The target is a bacterial transcription regulator PadR N-terminal domain-containing protein.

Target sequence: MTFQLGSALLDACVLATLHKEDTYGYRLTQEVKVVMSVSESTLYPVLRRLMREGYLETYDQQHMGRNRRYYRLTDAGRNKYREYVEEWKAFSTKISGILEGGKEHEEG

Starting minibinder sequence: SPLSPEERALKEMAVQFLRNLRDKKRRGRAEGGEAAEHAEQMVQVMLGAIVPAILEFANDPEVIRALREVLNA

Predicted starting complex, target first:
């Protein structure tokens, strides 16, 4: 079985969340949980791996007297985000006839 | 041909994920503005990530139906 659904989905969800806005670990976890039923213990290793692979970086920012660790996309992370978007566009173009209700096309 | 128990579990995870995307898209559209734009962007990226899984279950009517629900949401 070569099913890789969980890993790719977590990666994509993290990238999409951070593409909108830099954020810190607690808020990132809350945003991911809206889409995926995952634990914090599952999400933290994903963040570490994405950082190790060069897709994310962190910085510290003071807020109301607390030092918070923010995550943001690197240039490589933004490129990976675009790769997912392009993968979907290519796939959806290929299957648009099937998705639009199954009308038969002549001259296939 | 029926799926093995392992294949069935993986398919059910994929279907549930697609339904979560549909619901996220619906909530974003209901809120409008930036929320709708964010939901559309997130759904597009997440669909890109799930393409290999969709291909693995391409003959499964439940998976295709769930995908259509995301697109039509």
């Amino acid at each position: 079985m070569t099913f890789q659904l969980g890993s790719a989905l977590l990666d994509a969800c993290v990238l999409a969340t951070l593409h909108k806005e830099d954020t810190y670990g607690y808020r990132l976890t809350q945003e991911v949980k809206v889409v995926m039923s995952v634990s914090e213990s599952t999400l933290y290793p994903v963040l570490r791996r994405l950082m190790r692979e060069g897709y994310l970086e962190t910085y510290d920012q003071q807020h109301m007297g607390r030092n918070r660790r923010y995550y943001r996309l690197t240039d490589a992370g933004r490129n990976k985000y675009r790769e997912y978007v392009e993968e979907w566009k290519a796939f959806s173009t290929k299957i648009s006839g099937i998705l639009e209700g199954g009308k038969e096309h002549e001259e296939g | 041909s029926p799926l093995s128990p392992e294949e069935r579990a993986l398919k059910e995870m994929a279907v549930q994920f697609l339904r979560n995307l549909r619901d996220k898209k619906r909530r974003g559209r209901a809120e409008g503005g930036e929320a709708a734009e964010h939901a559309e962007q997130m759904v597009q990226v997440m669909l890109g990530a799930i393409v290999p899984a969709i291909l693995e279950f391409a003959n499964d009517p439940e998976v295709i139906r769930a995908l259509r629900e995301v697109l039509n949401a």

All structures here are computational predictions, and each outcome is computed from the modelled interface rather than measured.

The first candidate carries L10E, and it is predicted to bind the target more tightly than the starting design. In the binder's first helix, L10 rests against target M1, whereas the glutamate lies against target F3. The new contact may help, or a polar side chain may simply suit this spot beside the target's N-terminus. The L10E variant becomes the working design.

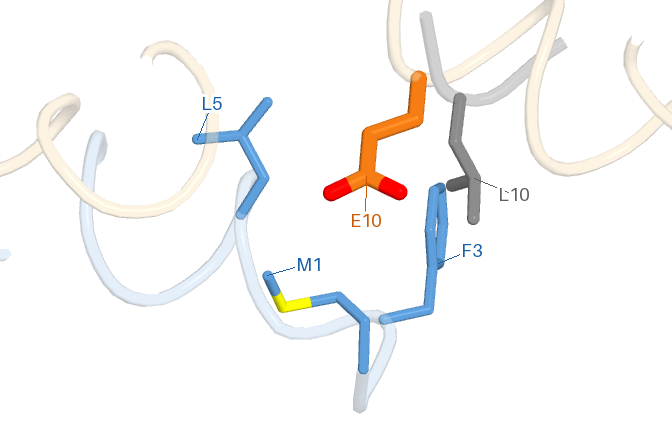
L10E, with the old side chain in gray, the new one in orange, and target M1, F3 and L5 in blue. These views use one predicted model apiece and draw its polar contacts as dashes; the description keeps to bonds found in a majority of the models.

A14I with P52L on the binder: predicted binding is down against the working design. In helix 1, A14 only grazes target L5, while isoleucine packs against it, as binder I50 now does too. Position 52, in helix 2, has no steady target contact as either proline or leucine. Added packing doesn't explain a loss, and I can't separate the two substitutions. Neither is kept.

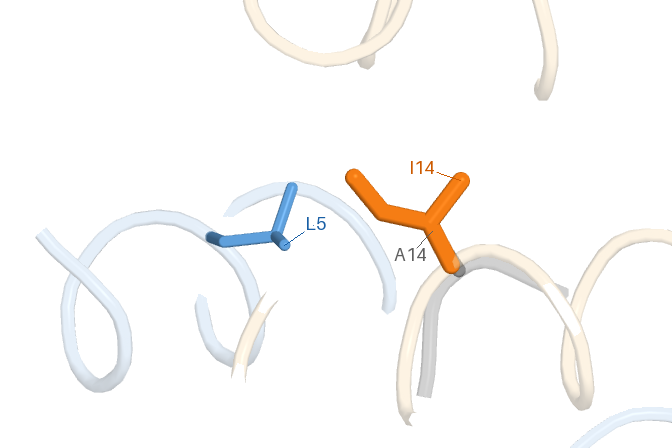
A14I beside target L5.

My read on Q41I is a probable loss in predicted affinity. Q41, in helix 2, brushes target H19 and Y81, and isoleucine settles against Y81 alone. A flexible amide may suit these polar aromatic neighbours better than a branched hydrocarbon does, so the glutamine stays.

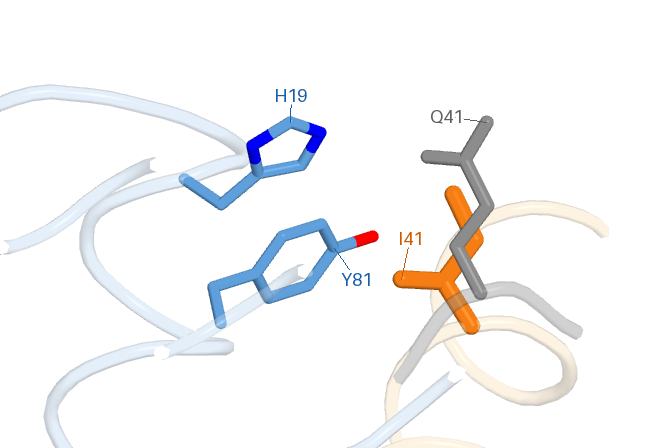
Q41I with target H19 and Y81.

The E56I candidate is predicted to bind about as tightly as the working design. Neither side chain at this helix 2 position makes a lasting contact with the target, which is presumably why removing the charge matters so little. E56 is retained.

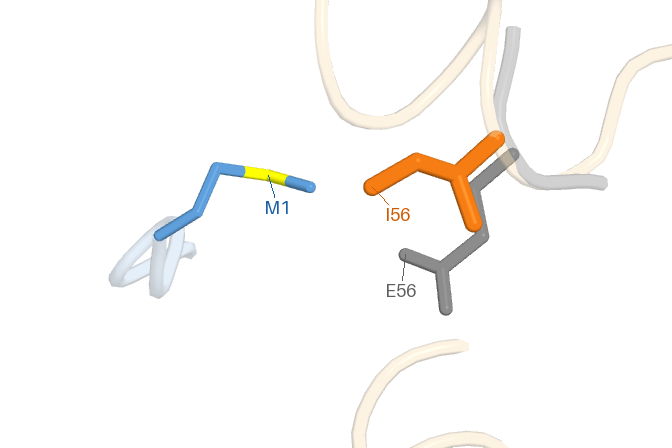
E56I, shown with target M1.

Q44L on the binder: computed binding is flat. The helix 2 glutamine lies against target V85 and W88, while leucine only skims target Y84 and W88. Elsewhere, binder I64 picks up target I98, perhaps offsetting the looser fit. The extra hydrophobicity brings no clear benefit, and Q44 remains.

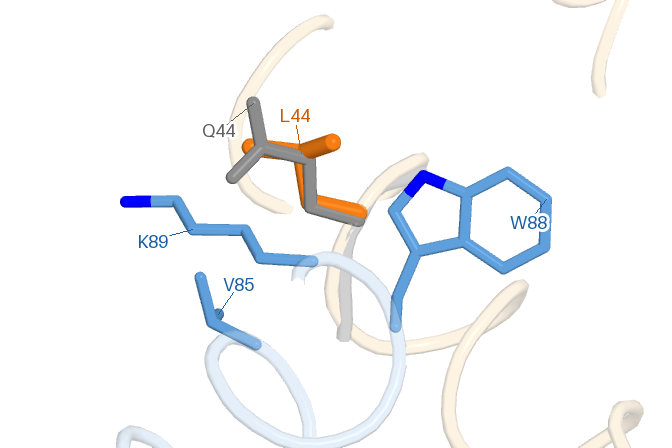
Q44L with target V85, W88 and K89.

For E10Y, I read the prediction as a likely loss in affinity. The tyrosine gives up the glutamate's contact with target F3 and meets target T2 and L5 instead. Glutamate has now outperformed both leucine and tyrosine, suggesting that this helix 1 site prefers a charged, flexible side chain to hydrophobic bulk. The working design keeps E10.

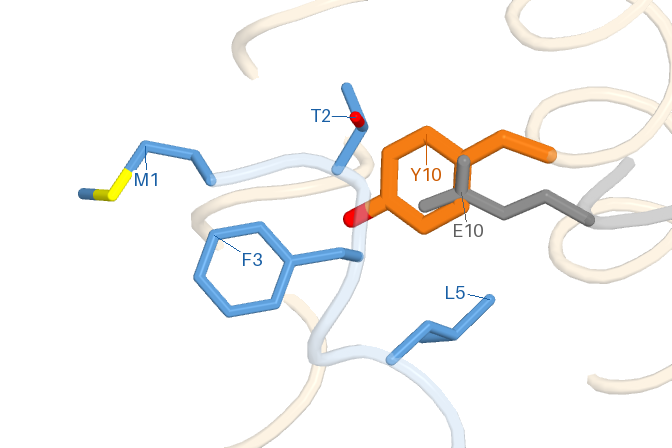
E10Y with target M1, T2, F3 and L5.

With F17V, the modelled complex is far tighter than that of the working design. Phenylalanine and valine at this helix 1 position both touch target L9 and M36, so the difference appears around them: binder M13 gains target G6 and L9, and binder M46 gains target M36. My inference is that the ring props the surfaces apart, while valine preserves the hydrophobic contact and lets its neighbours close in. F17V is carried forward.

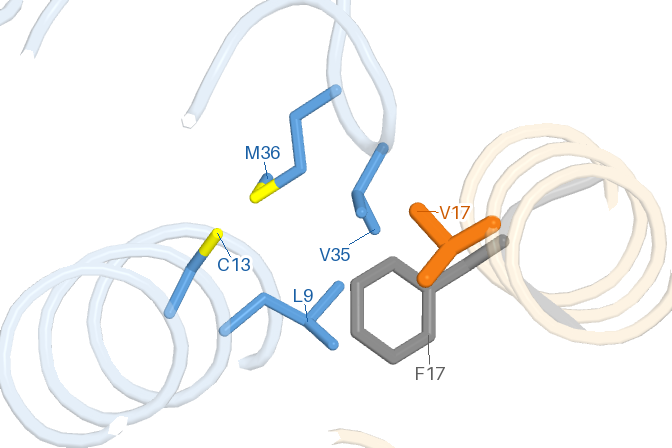
F17V with target L9, C13, V35 and M36.

N20V on the binder: predicted binding is sharply down. N20, in helix 1, both leans on target V35 and hydrogen-bonds to its backbone. Valine keeps the packing, but its side chain cannot make that bond. Binder M13 also loses target G6 and L9, and binder L21 loses target V35, so the hydrogen bond probably helps seat this whole stretch of helix. The asparagine stays.

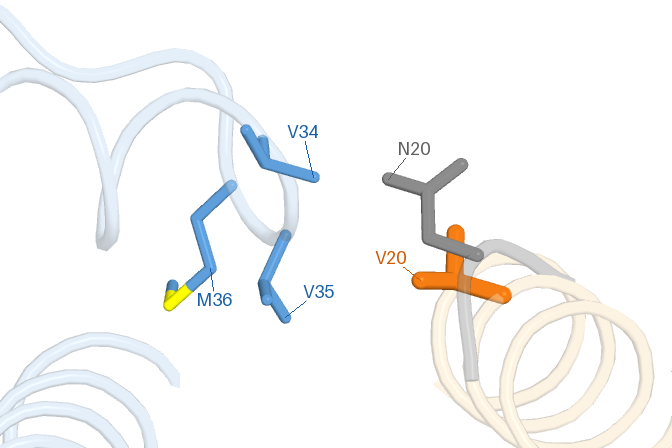
N20V with target V34, V35 and M36.

My read on V51L is probably no real difference in computed affinity. V51, in helix 2, contacts target E87 and F91, and leucine retains only F91. Binder V17, Q44 and M46 also lose their contacts with target L9, W88 and M36, respectively. The contacts alone would suggest a loss, so they don't account for the even result. The substitution is not adopted.

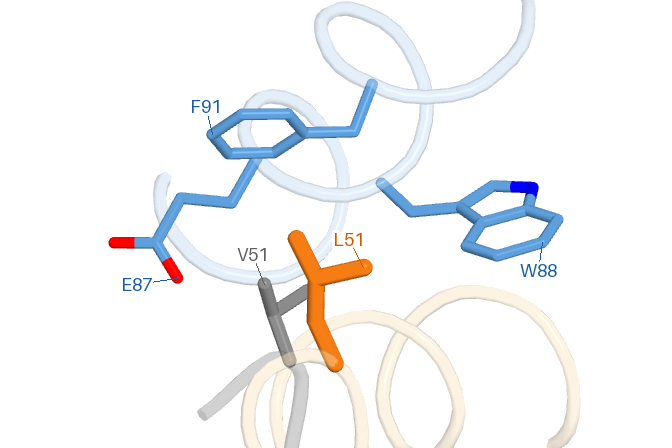
V51L with target E87, W88 and F91.

The M13D candidate is expected to bind far less tightly than the working design. From helix 1, methionine spreads across target L5, G6 and L9, whereas aspartate holds on to none of them. New contacts from binder Q44 to target V85 and from binder L67 to target W88 do not compensate. A short, charged side chain is likely a poor match for this nonpolar patch, since it lacks the reach and is costly to strip of water. M13 is kept.

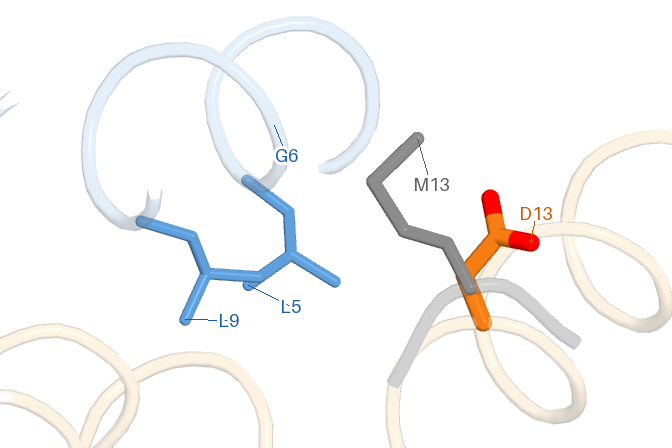
M13D with target L5, G6 and L9.

V45F with A49V on the binder: modelled binding falls steeply. In helix 2, V45 sits among target A12, A16, Y81 and Y84, and A49 meets target A8 and Y84. The larger residues keep those partners, with F45 adding target L15 and V49 adding target A12. Farther away, however, binder N20 and L21 lose their packing against target V35, and binder H38 leaves target K20. Extra bulk in a snug region seems to lever other parts of the interface open, though I can't assign that to either substitution alone. Both are dropped.

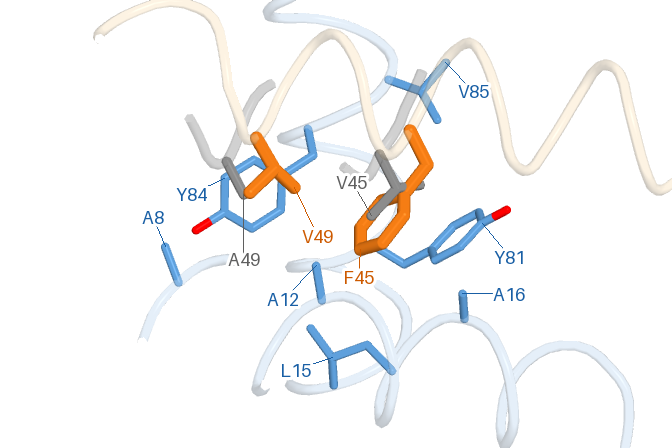
V45F and A49V with target A8, A12, L15, A16, Y81, Y84 and V85.

H38Q reads to me as probably no real change in predicted affinity. Histidine and glutamine at this helix 2 position both lie against target K20, so one medium-sized polar side chain can apparently stand in for the other. Binder A49 loses touch with target A8 at no evident cost. The working design retains H38.

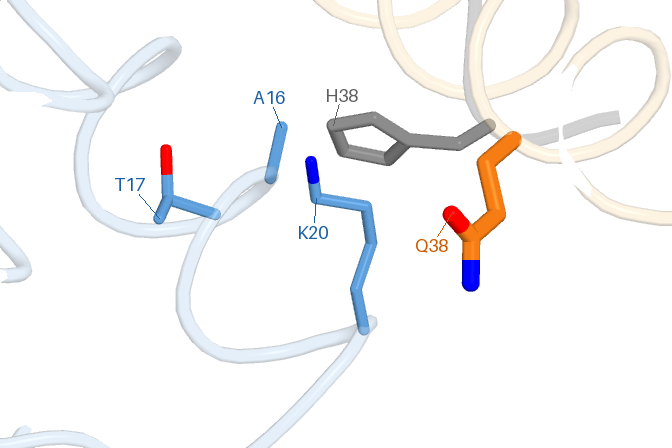
H38Q with target A16, T17 and K20.

The candidate combining V45L and A49M is predicted to bind much less tightly than the working design. The original valine and alanine fit against the target surface formed by A8, A12, A16, Y81 and Y84. The variant cannot be placed on the target with any confidence, so there are no new contacts to interpret. Crowding is plausible, as both side chains again grow, and neither substitution goes forward.

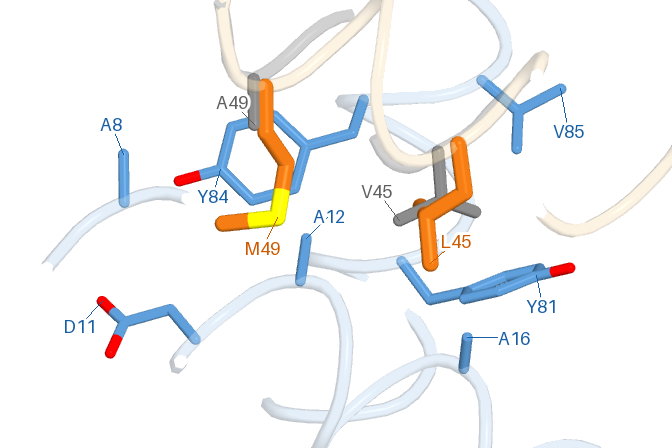
V45L and A49M with target A8, D11, A12, A16, Y81, Y84 and V85.

R27A with I64L on the binder: expected binding is essentially unchanged. In helix 1, R27 has only a glancing contact with target V34, which alanine gives up. In helix 3, I64 has no steady partner, while leucine just reaches target I98 and L99. Binder A49 also slips off target A8. Both substituted sites look peripheral, although small opposing effects could cancel, and the pair is set aside.

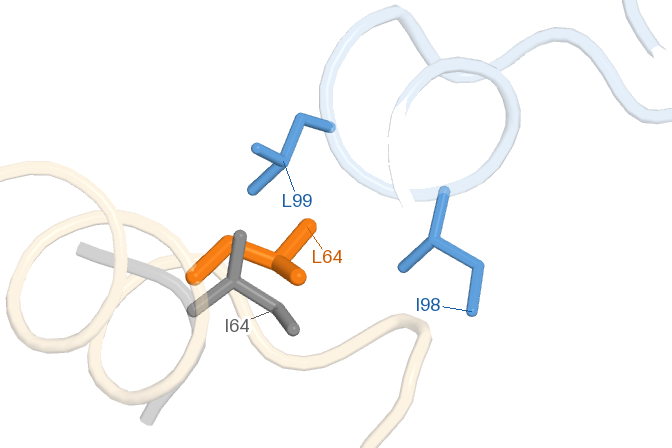
I64L with target I98 and L99.

My read on A49F is probably a large loss in predicted affinity. The ring keeps alanine's partners, target A8 and Y84, and adds target L9 and A12. Yet contacts disappear from all three binder helices: M13 loses target L9, V51 loses target E87, and L71 loses target W88. Here position 49 changes alone, so a bulky residue at this site is enough to do the damage, probably by acting as a wedge. The alanine stays.

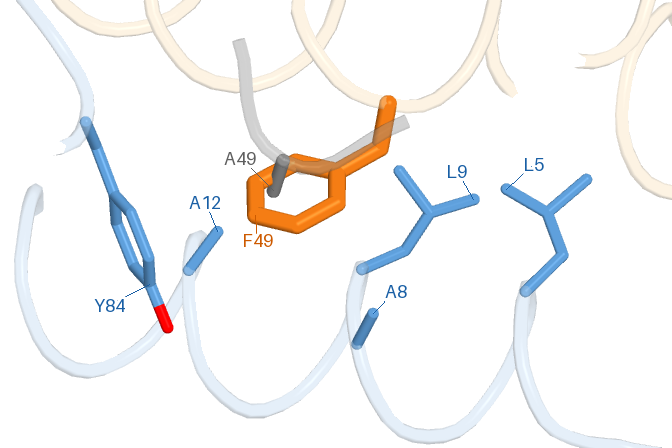
A49F with target L5, A8, L9, A12 and Y84.

With V51I and I64M together, the complex is predicted to be tighter than that of the working design. I51 keeps valine's contacts with target E87 and F91 and also reaches target W88. Along helix 2, binder Q44 gains target V85, binder I50 gains target F3, and binder I54 gains target W88. Position 64 has no steady target contact before or after. That points toward I51, which extends valine while keeping the beta branch that leucine lacks, but no candidate tests it alone. Both substitutions enter the working design.

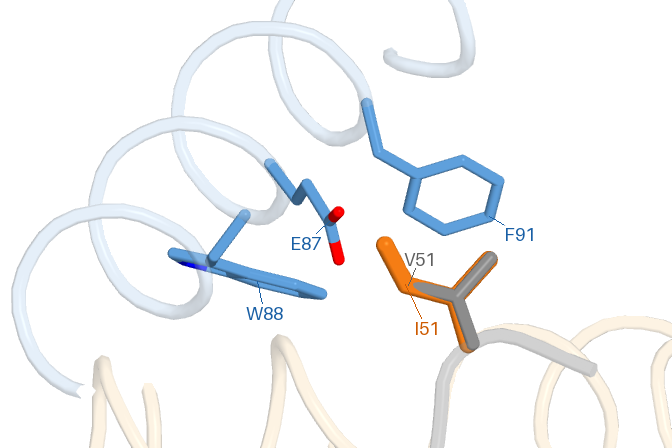
V51I with target E87, W88 and F91.

N20L on the binder: computed binding is down. Leucine is close to asparagine in size, but it forfeits the hydrogen bond to the backbone of target V35 and only grazes that residue. As with valine here, binder M13 comes away from target G6 and L9, and binder L21 from target V35. Binder M42 gains target V35 and binder L67 gains target W88, without making up the difference. The shared pattern argues that the amide's hydrogen bond is what matters, and N20 is kept.

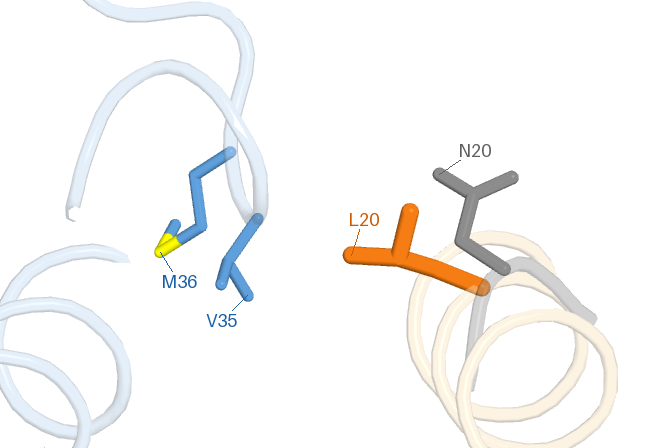
N20L with target V35 and M36, the old binder superimposed on the new pose.

For P52K, my read is a likely drop in modelled affinity. In the current working design, this helix 2 proline rests against target F3. Lysine makes only slight contact with the ring, and binder I50 loses it as well. Proline may offer both a compact packing surface and a useful backbone shape, which would also fit the earlier loss when P52L accompanied A14I. P52 stays.

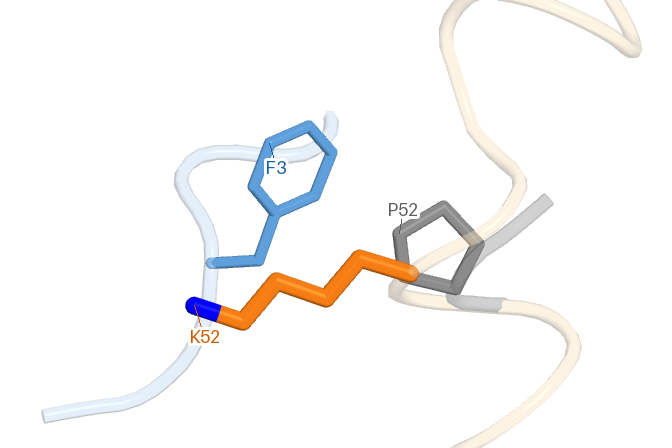
P52K beside target F3.

The best design overall carries L10E, F17V, V51I and I64M. It is predicted to bind far more tightly than the starting design, and its interface is modelled with confidence.

Final sequence: SPLSPEERAEKEMAVQVLRNLRDKKRRGRAEGGEAAEHAEQMVQVMLGAIIPAILEFANDPEVMRALREVLNA

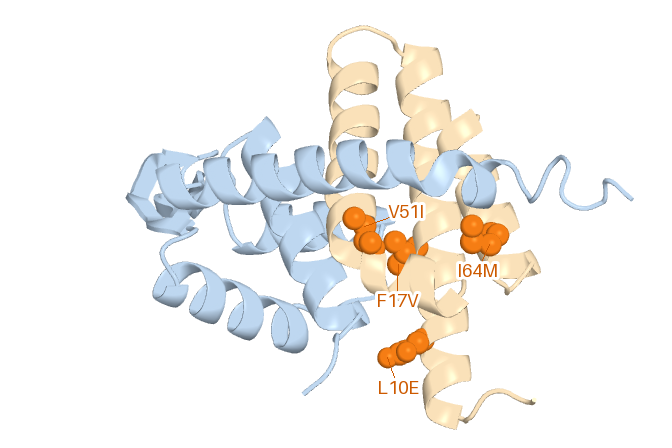
The whole final complex, with the target in pale blue, the binder in pale orange, and the side chains that differ from the start as orange spheres.

Against this target, the predictions favor a closely fitted hydrophobic face with one well-placed polar anchor. On binder helix 1, that means methionine at 13 across target L5, G6 and L9, a compact valine at 17 against target L9, and asparagine at 20 bonding to the backbone of target V35, with binder L21 packed alongside. Glutamate is preferred at binder position 10, although it has no steady contact in the final model.

Helix 2 supplies most of the interface. The predictions favor small side chains at binder positions 45 and 49, facing the target's alanines and tyrosines, while binder M46 and I50 cover the area around target L9. Proline at 52 meets target F3, and isoleucine at 51, tested only together with I64M, joins binder I54 against target W88 and F91. Binder positions 27, 38, 44, 56 and 64 appear tolerant of the changes tried. The things to avoid are an aromatic ring at 17 or 49, enlarging 45 and 49 together, aspartate at 13, hydrophobic replacements for the amides at 20 and 41, and giving up the proline at 52. A side chain that touches more of the target can still lower predicted affinity when the rest of the interface loosens around it.